Editing a nanobody against a bacterial DUF5615 domain-containing protein

The target is a bacterial DUF5615 domain-containing protein, or possibly one domain of it: MKLLFDHNLSHRLLHALQSEYPDSQHVRNIGLAEASDEAIWRHAIQQGFTIITKDADFHQRSFLFGHPPKVVWIRCGNCSTAAIE

The starting binder, a nanobody numbered sequentially rather than by an antibody scheme: QVQLVESGGGLVQPGGSLRLSCVASGFSSDGYFMNWFRQAPGKEREFVAGVISPLDPPYYADSVKGRFTVSRDDAKNTVYLQMNSLKPEDTGVYYCKRVDLESGEALWGQGTQVTVSS

Backbone model:
């Protein structure tokens, strides 16, 4: 499984998770930091990423369009989290 | 101030079961990965199983699929590893690792010894 972290998540996650998820990326490191959500979505489909995001738009897209890509939606705040397949 | 404490290791016979716990304390947690690793003598640490908070399905190394189950109790900040059908090759020190999704900081527990031997 390879992960794509959106701009709201620390790019340090790649190093911290290198042994678990060695092919994962952050949008900042692949030139998508200022890309639209649509561009990120298409990239995730093409490259086989699971999107890790705090952005409700990716959650809503996953609900409307299904997978691929899988989306793990992380709500901001101290305890509300949801996974989307 | 942030700690991970593993427990539940021990000596069991082949085919036996153990349940490991990893208790996290001192976090103001928004989201995290919680992963189990193990290290046999003379080998590198290897990934065993893990979860992402929020509730992504658990992810397992091929060597443990069908035998191990990860679960968690977010109210107690605890992640469990249920190990069934244990084999001698499962012997090692089991570590939990937490990666904070906000900061990307990784923290390791001290480890708990699991020995599978007749």
């Amino acid at each position: 499984m390879k992960l794509l972290f959106d701009h709201n998540l620390s790019h340090r996650l790649l190093h911290a998770l290198q042994s678990e998820y060695p092919d994962s990326q952050h949008v900042r490191n692949i030139g998508l930091a200022e890309a639209s959500d649509e561009a990120i979505w298409r990239h995730a489909i093409q490259q086989g990423f699971t999107i890790i995001t705090k952005d409700a738009d990716f959650h809503q897209r996953s609900f409307l369009f299904g997978h691929p890509p899988k989306v793990v939606w992380i709500r901001c705040g101290n305890c509300s989290t949801a996974a989307i397949e | 101030q942030v700690q991970l404490v593993e427990s539940g290791g021990g000596l069991v016979q082949p085919g036996g079961s153990l349940r490991l716990s990893c208790v996290a304390s001192g976090f103001s947690s928004d989201g995290y990965f919680m992963n189990w690793f193990r290290q046999a003598p003379g080998k590198e640490r290897e990934f065993v199983a893990g979860v992402i908070s929020p509730l992504d399905p658990p992810y397992y190394a091929d060597s443990v699929k069908g035998r191990f189950t990860v679960s968690r109790d977010d109210a107690k900040n605890t992640v469990y590893l249920q190990m069934n059908s244990l084999k001698p090759e499962d012997t090692g020190v089991y570590y939990c690792k937490r990666v904070d999704l906000e900061s990307g900081e990784a923290l390791w527990g001290q480890g708990t010894q699991v020995t599978v031997s007749s």

All structures and binding outcomes here come from computed models of the complex, not from measurements.

Mutant 1. Binder P57 has no stable contact with the target, while L101 in CDR3 rests on target L13 and I74. What is the net effect on binding of giving the starting design P57L/L101I?

Result: A predicted gain, and this mutant becomes the current lead. L57 reaches target M1, and I101 settles against target L9, I52 and I74, though binder P54 leaves target T81. Better hydrophobic packing is the likely reason, but either edit could be responsible.

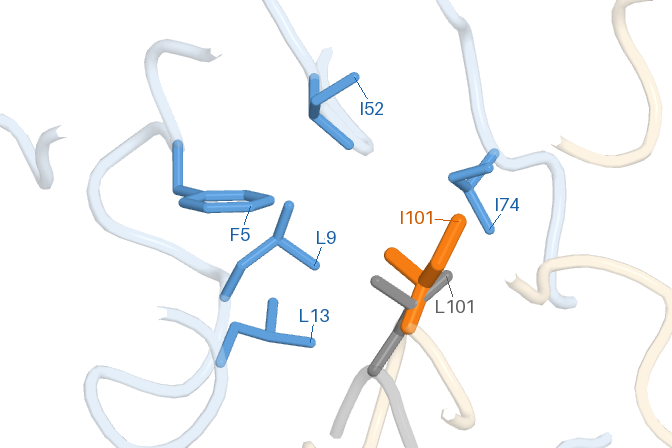
L101I beside target L9, L13, I52 and I74, with the old side chain gray, the new one orange and target residues blue. Throughout, dashed lines are the polar contacts of just the one model drawn; a bond that most other predictions lack is treated as absent in the text.

Mutant 2. In the binder's CDR1, S28 has no lasting partner and G31 grazes target I74. Does S28T/G31N improve affinity?

Result: No, predicted affinity is steady, and the current lead stays. T28 brushes target N78, and N31 rests on target I74. Binder Y59 gains a hydrogen bond to the backbone of target M1 while I101 loses target L9, so gains and losses may cancel.

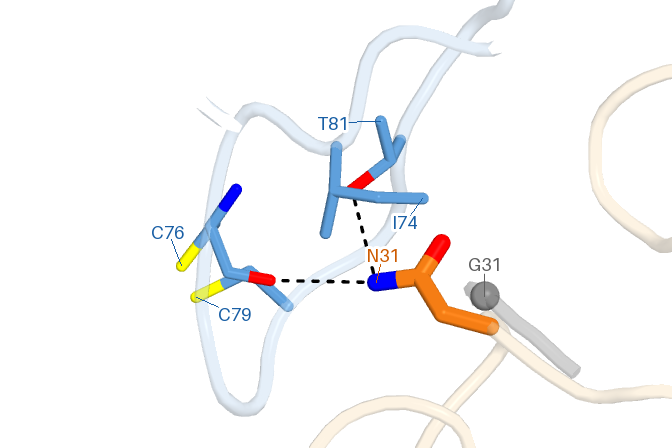
G31N with target I74, C76, C79 and T81.

Mutant 3. Binder G104 in CDR3 only skims the target's helical residues R12, L13 and A16. Would you expect G104A to help engagement?

Result: Yes, it should help, and the edit is kept. A104 sits against target R12 and L13. Its added methyl group probably fills a small gap beside the helix and may also stiffen the loop.

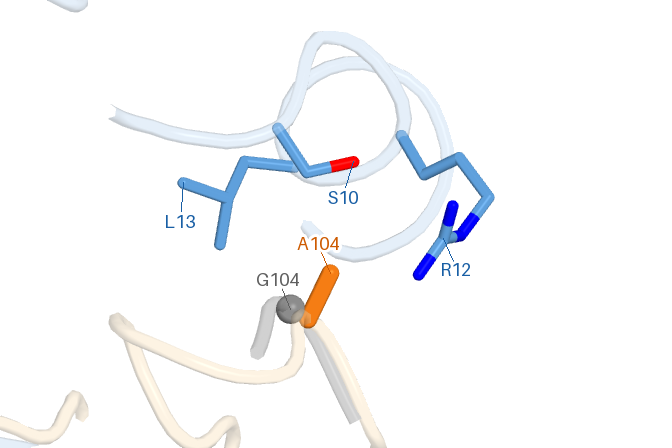
G104A with target S10, R12 and L13.

Mutant 4. Binder F33 in CDR1 nestles among target L3, F5, L17 and Y21. Binder I52 in CDR2 meets target V72, and A104 meets target R12 and L13. What does F33L/I52V/A104S do to binding overall?

Result: A large predicted loss, so the current lead stands. L33 gives up target L3 and F5. V52 and S104 keep the same partners, but binder S103 loses its backbone hydrogen bond to target R12. Removing the aromatic ring is a plausible cause, though it is not tested alone here.

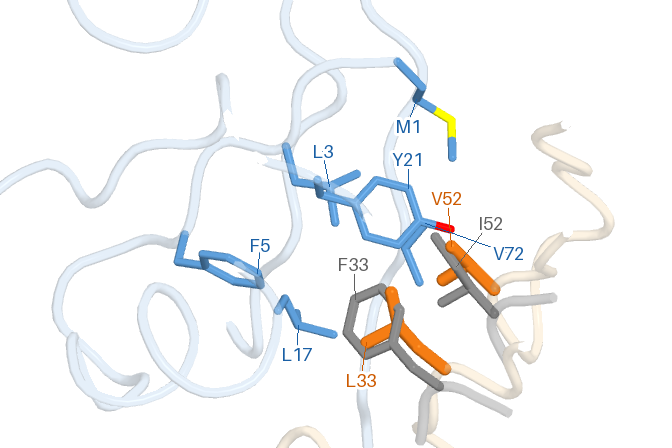
F33L/I52V with target L3, F5, L17, Y21 and V72.

Mutant 5. Binder S28 makes no consistent contact with the target. Can you tell whether S28T alone improves affinity?

Result: No improvement is predicted, as affinity is about level, and the edit is dropped. T28 finds no partner either, which probably explains why this swap of small hydroxyl side chains matters so little.

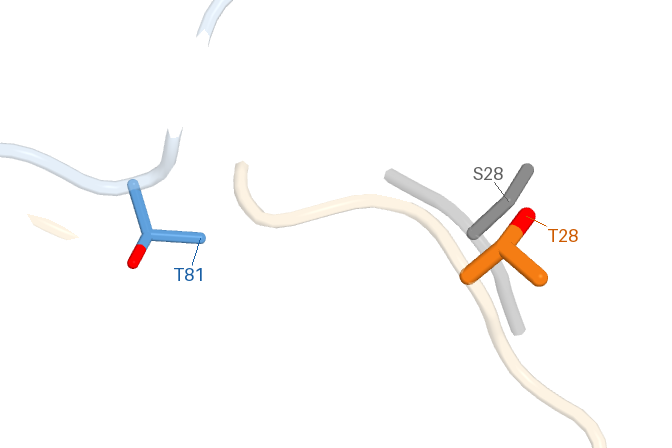
S28T with target T81.

Mutant 6. Binder S28 is unengaged, S53 in CDR2 grazes target V72 and I74, and E102 in CDR3 forms a salt bridge with target K54. Should S28R/S53G/E102Y help the binder engage?

Result: No, it is expected to hinder engagement, and the current lead remains. R28 brushes target S80, and G53 skims only target I74. Y102 lies across target K54, I74, C76 and C79 and hydrogen-bonds to the C76 backbone, while binder I101 loses target I52. The ring's broader contact may not repay the lost charge pair, although the other edits could contribute.

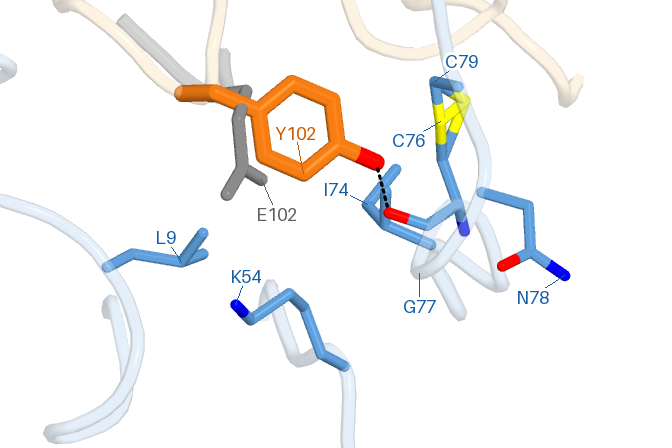
E102Y with target K54, I74, C76 and C79.

Mutant 7. Binder S28 has no partner, L55 in CDR2 leans on target V72, and A104 lies against target R12 and L13. What is the net effect of S28T/L55G/A104G?

Result: A net loss in modelled binding, and nothing is kept. T28 and G55 hold no contact, though binder P54 takes over target V72. G104 only skims target L13 and A16. Since A104G reverses the gain isolated in mutant 3, it is the likeliest cause.

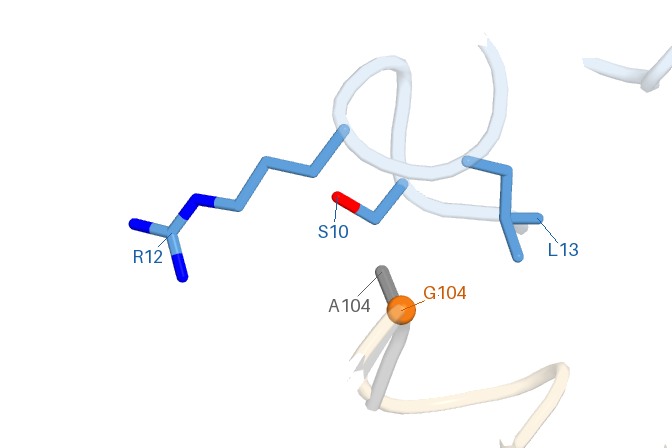
A104G with target S10, R12 and L13.

Mutant 8. Binder F33 contacts target L3, F5, L17 and Y21, and I101 contacts target L9, I52 and I74. Does F33W/I101W raise affinity?

Result: No, predicted affinity drops sharply, and the current lead stays. W33 retains only target F5 and L17, and W101 only target I74. The binder changes position, with its L57 reaching target I84 and its I52 leaving target V72. Tryptophan is probably too bulky for one or both sites.

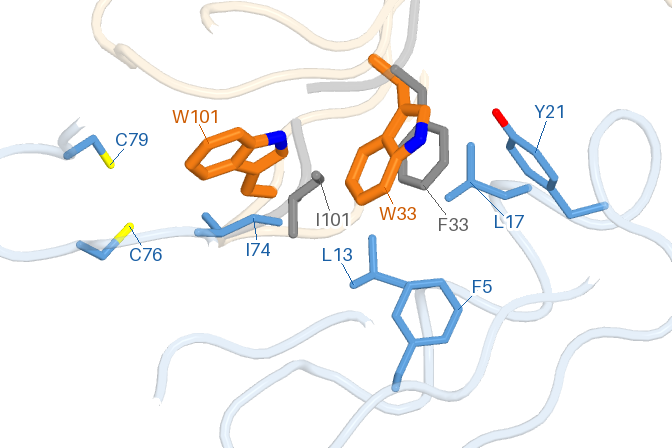
F33W/I101W with target F5, L13, L17, Y21 and I74.

Mutant 9. Binder F33 sits among target L3, F5, L17 and Y21, L57 touches target M1, and E102 pairs with target K54. Would you expect F33V/L57T/E102Y to aid engagement?

Result: No, it is predicted to hinder engagement greatly and is set aside. V33 reaches only target L17, T57 keeps target M1, and Y102 touches target K54 without a salt bridge. Binder I52 and P54 add contacts, but S103 loses its hydrogen bond to target R12. Lost aromatic packing and lost charge pairing may compound each other.

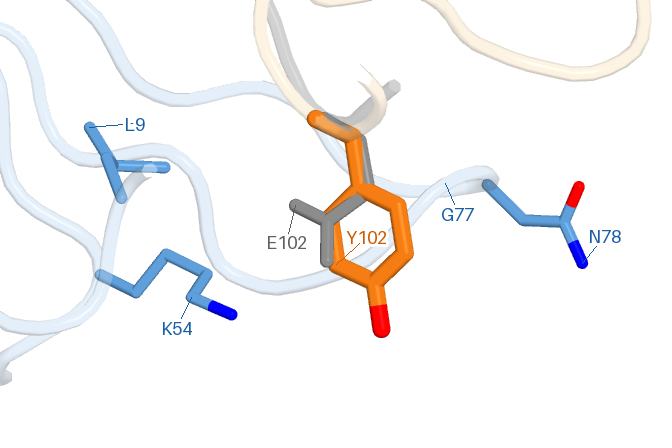
E102Y with target L9, K54, G77 and N78.

Mutant 10. Binder L55 leans on target V72, while E105 and A106 in CDR3 lack stable partners. How does binding change overall with L55G/E105D/A106V?

Result: A computed gain, and all three edits enter the current lead. V106 reaches target A16, G55 and D105 are unengaged, and binder P54 again covers target V72. Valine's added hydrophobic contact with the helix is a plausible explanation, though no mutant isolates it.

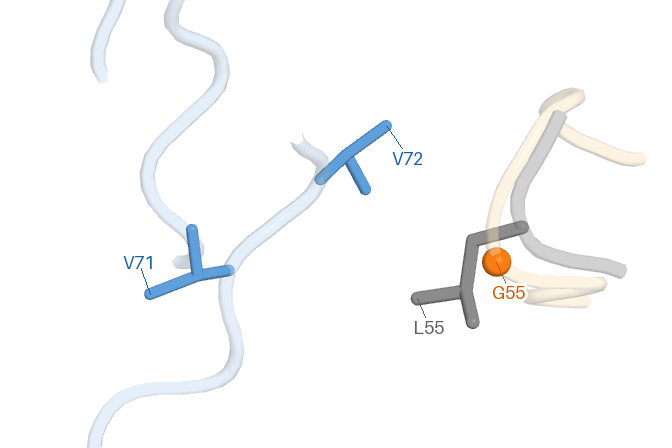
L55G with target V71 and V72.

Mutant 11. Binder K97 in CDR3 forms a salt bridge with target E20 and a hydrogen bond to the backbone of target A16. Binder I101 contacts target L9, I52 and I74. Is affinity improved by K97R/I101S?

Result: No, modelled affinity falls steeply, and neither edit is kept. R97 preserves both polar links but loses close packing against target E20. S101 retains only target I74, and target Y21 trades binder F33 for binder I52. Small, polar serine probably suits this hydrophobic patch poorly, though arginine may share the blame.

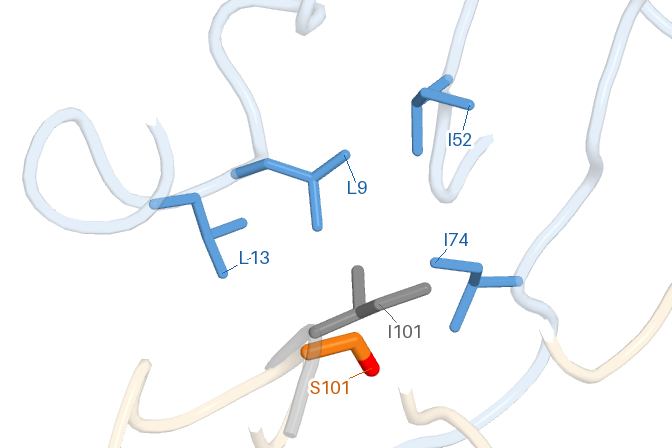
I101S with target L9, L13, I52 and I74.

Mutant 12. Binder G31 grazes target I74, and D100 in CDR3 grazes target L13. Would G31N/D100E help the binder engage?

Result: Yes, it should help, and both edits join the current lead. N31 rests on target I74 and hydrogen-bonds to the backbone of target R75, while E100 still only brushes target L13. Binder I52 leaves target V72, and E102 sits less closely against target K54. The new hydrogen bond may explain the gain, but G31N gave neither that bond nor a gain in mutant 2, so D100E or the intervening edits may matter.

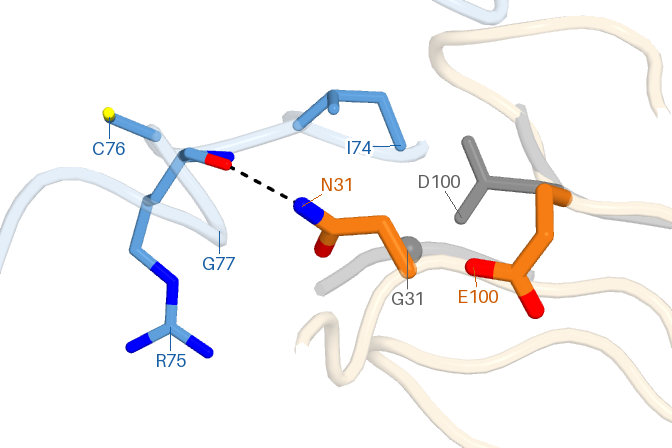
G31N/D100E with target I74, R75, C76 and G77.

Mutant 13. Binder F33 spans target L3, F5, L17 and Y21. What is the net effect of F33V by itself?

Result: A loss in predicted binding, so F33 stays. V33 holds only target L17. Binder I52 picks up target L3 and V72, and E102 picks up target I74, without making up the difference. Valine seems too short to bridge the target's strand and helix as the phenyl ring does.

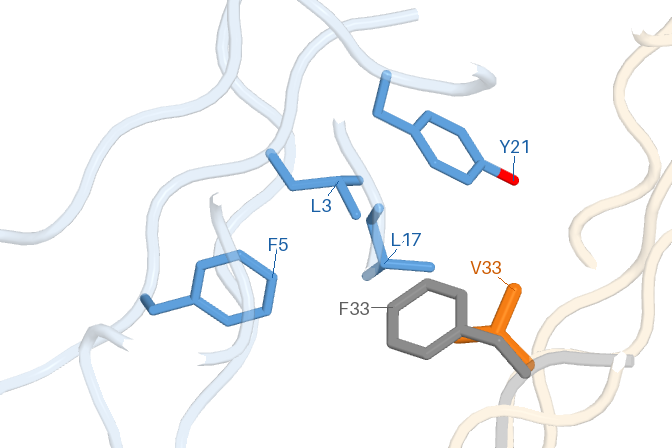
F33V with target L3, F5, L17 and Y21.

Mutant 14. Binder S103 in CDR3 hydrogen-bonds through its backbone to target R12. Does S103A improve affinity?

Result: No, computed affinity holds steady, and the current lead is unchanged. A103 makes the same bond. Because the main chain supplies it, the serine hydroxyl appears dispensable.

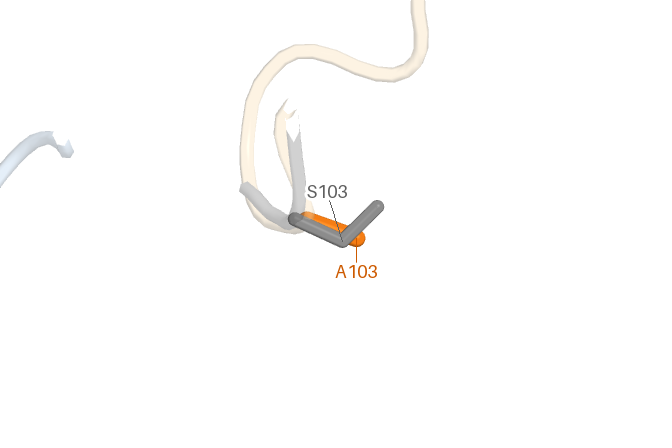
A close-up of S103A.

Mutant 15. Binder Y59 in CDR2 lies against target M1 and Y21 and hydrogen-bonds to the M1 backbone. Would you expect Y59L to help engagement?

Result: No, modelled engagement seems unaffected, and Y59 stays. L59 loses the hydrogen bond but touches both target residues, suggesting that hydrophobic contact is what counts here.

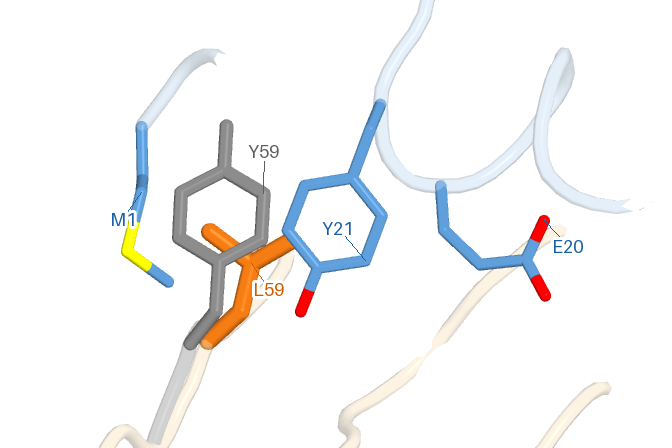
Y59L with target M1, E20 and Y21.

Mutant 16. In the current lead, S28 lightly touches target G77. What is the net effect of S28D on binding?

Result: No net effect is predicted, and the edit is not adopted. D28 only brushes target G77 and N78, and its negative charge appears to find no partner on this loop.

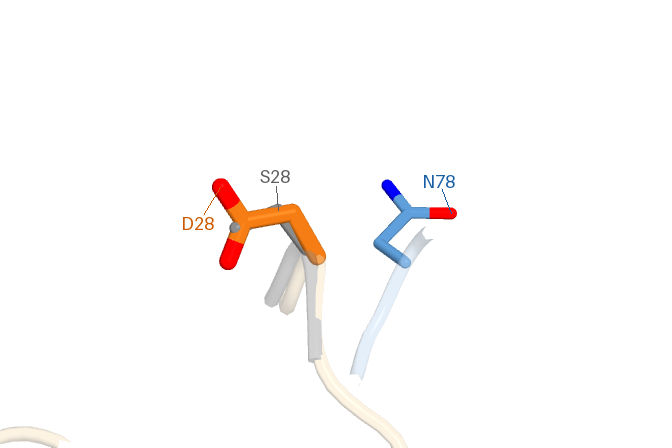
S28D with target N78.

Mutant 17. Binder P54 in CDR2 rests on target V72 and I74. Binder E102 has a salt bridge to target K54 and a hydrogen bond to the backbone of target G77. Does P54F/E102Y strengthen affinity?

Result: No, predicted affinity drops greatly, and the current lead stands. F54 keeps only target I74. Y102 touches target L9, K54, I74 and G77 but makes neither polar link, and binder N31 loses its bond to target R75. Disruption of these polar contacts probably contributes, and replacing the rigid proline may too.

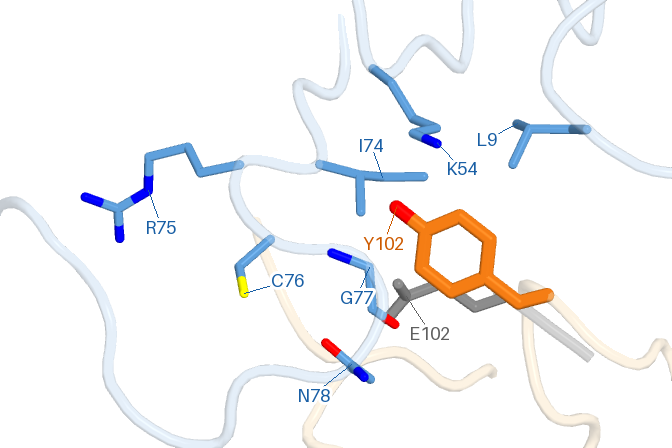
E102Y with target L9, K54, I74, R75 and G77.

Mutant 18. Binder S28 and S29 in CDR1 both skim target G77, and A104 sits against target R12 and L13. Should S28T/S29I/A104V aid engagement?

Result: No, it is expected to hinder engagement, and the edits are dropped. T28 has no partner, and I29 grazes target N78. V104 keeps target R12 and L13, but binder V99 and V106 lose target A16, and S103 loses its bond to target R12. The branched valine may prop CDR3 away from the helix, though S29I could also play a part.

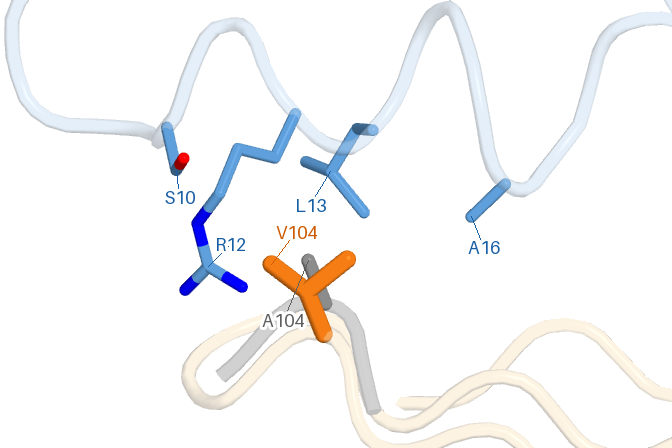
A104V with target S10, R12, L13 and A16.

Mutant 19. Binder S29 skims target G77, and A104 contacts target R12 and L13. What is the net effect of S29D/A104G?

Result: A net loss in computed binding, so the current lead remains. D29 settles against target G77 and binder D105 gains a salt bridge with target R12, but G104 only grazes target L13 and A16. In line with mutants 3 and 7, the missing methyl group probably outweighs these additions.

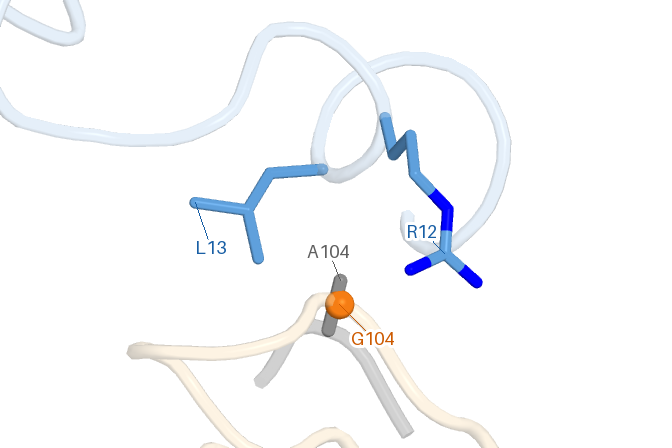
A104G with target R12 and L13.

The best design overall is mutant 12, which carries G31N/L55G/P57L/D100E/L101I/G104A/E105D/A106V. It is predicted to bind far better than the starting design, and its interface is modelled with confidence.

Its sequence: QVQLVESGGGLVQPGGSLRLSCVASGFSSDNYFMNWFRQAPGKEREFVAGVISPGDLPYYADSVKGRFTVSRDDAKNTVYLQMNSLKPEDTGVYYCKRVEIESADVLWGQGTQVTVSS

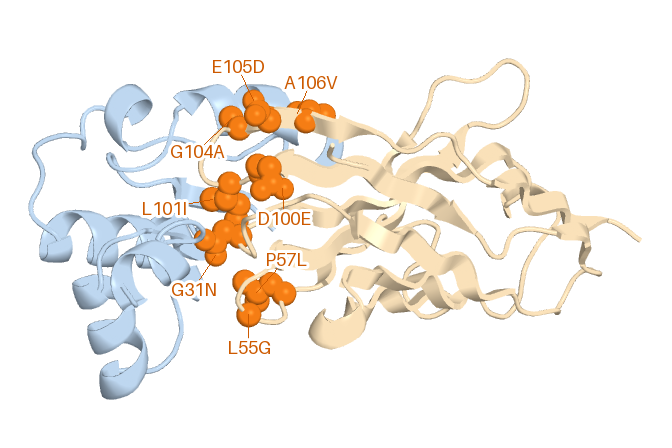
The whole final complex, with the target pale blue, the binder pale orange and side chains that differ from the start as orange spheres.

The predictions favor a binder that covers this target's hydrophobic surface with side chains of closely matched size. Binder position 33 does best with phenylalanine, which spans target L3, F5, L17 and Y21. Position 101 appears to suit a medium aliphatic residue such as isoleucine, against target L9 and I74. Along the target helix, alanine at binder position 104 is the clearest single gain, with binder V99 and V106 covering target A16. In the best design, binder P54 and L57 cover target V72, and position 59 accepts tyrosine or leucine.

The favored models also keep polar anchors around this surface. Binder K97 and N35 hold target E20, supported by framework F37 and F47. Binder E102 pairs its negative charge with target K54, N31 bonds to the backbone of target R75, and the backbone at binder position 103 bonds to target R12. These roles are inferred from contacts and combined edits, so their individual worth is less certain.

The predictions argue most directly against shrinking binder F33 or leaving glycine at 104. Mutants with several edits also caution against tryptophan at 33 or 101, serine at 101, tyrosine at 102, and serine or valine at 104. Small side-chain swaps at binder positions 28 and 103 are expected to gain little.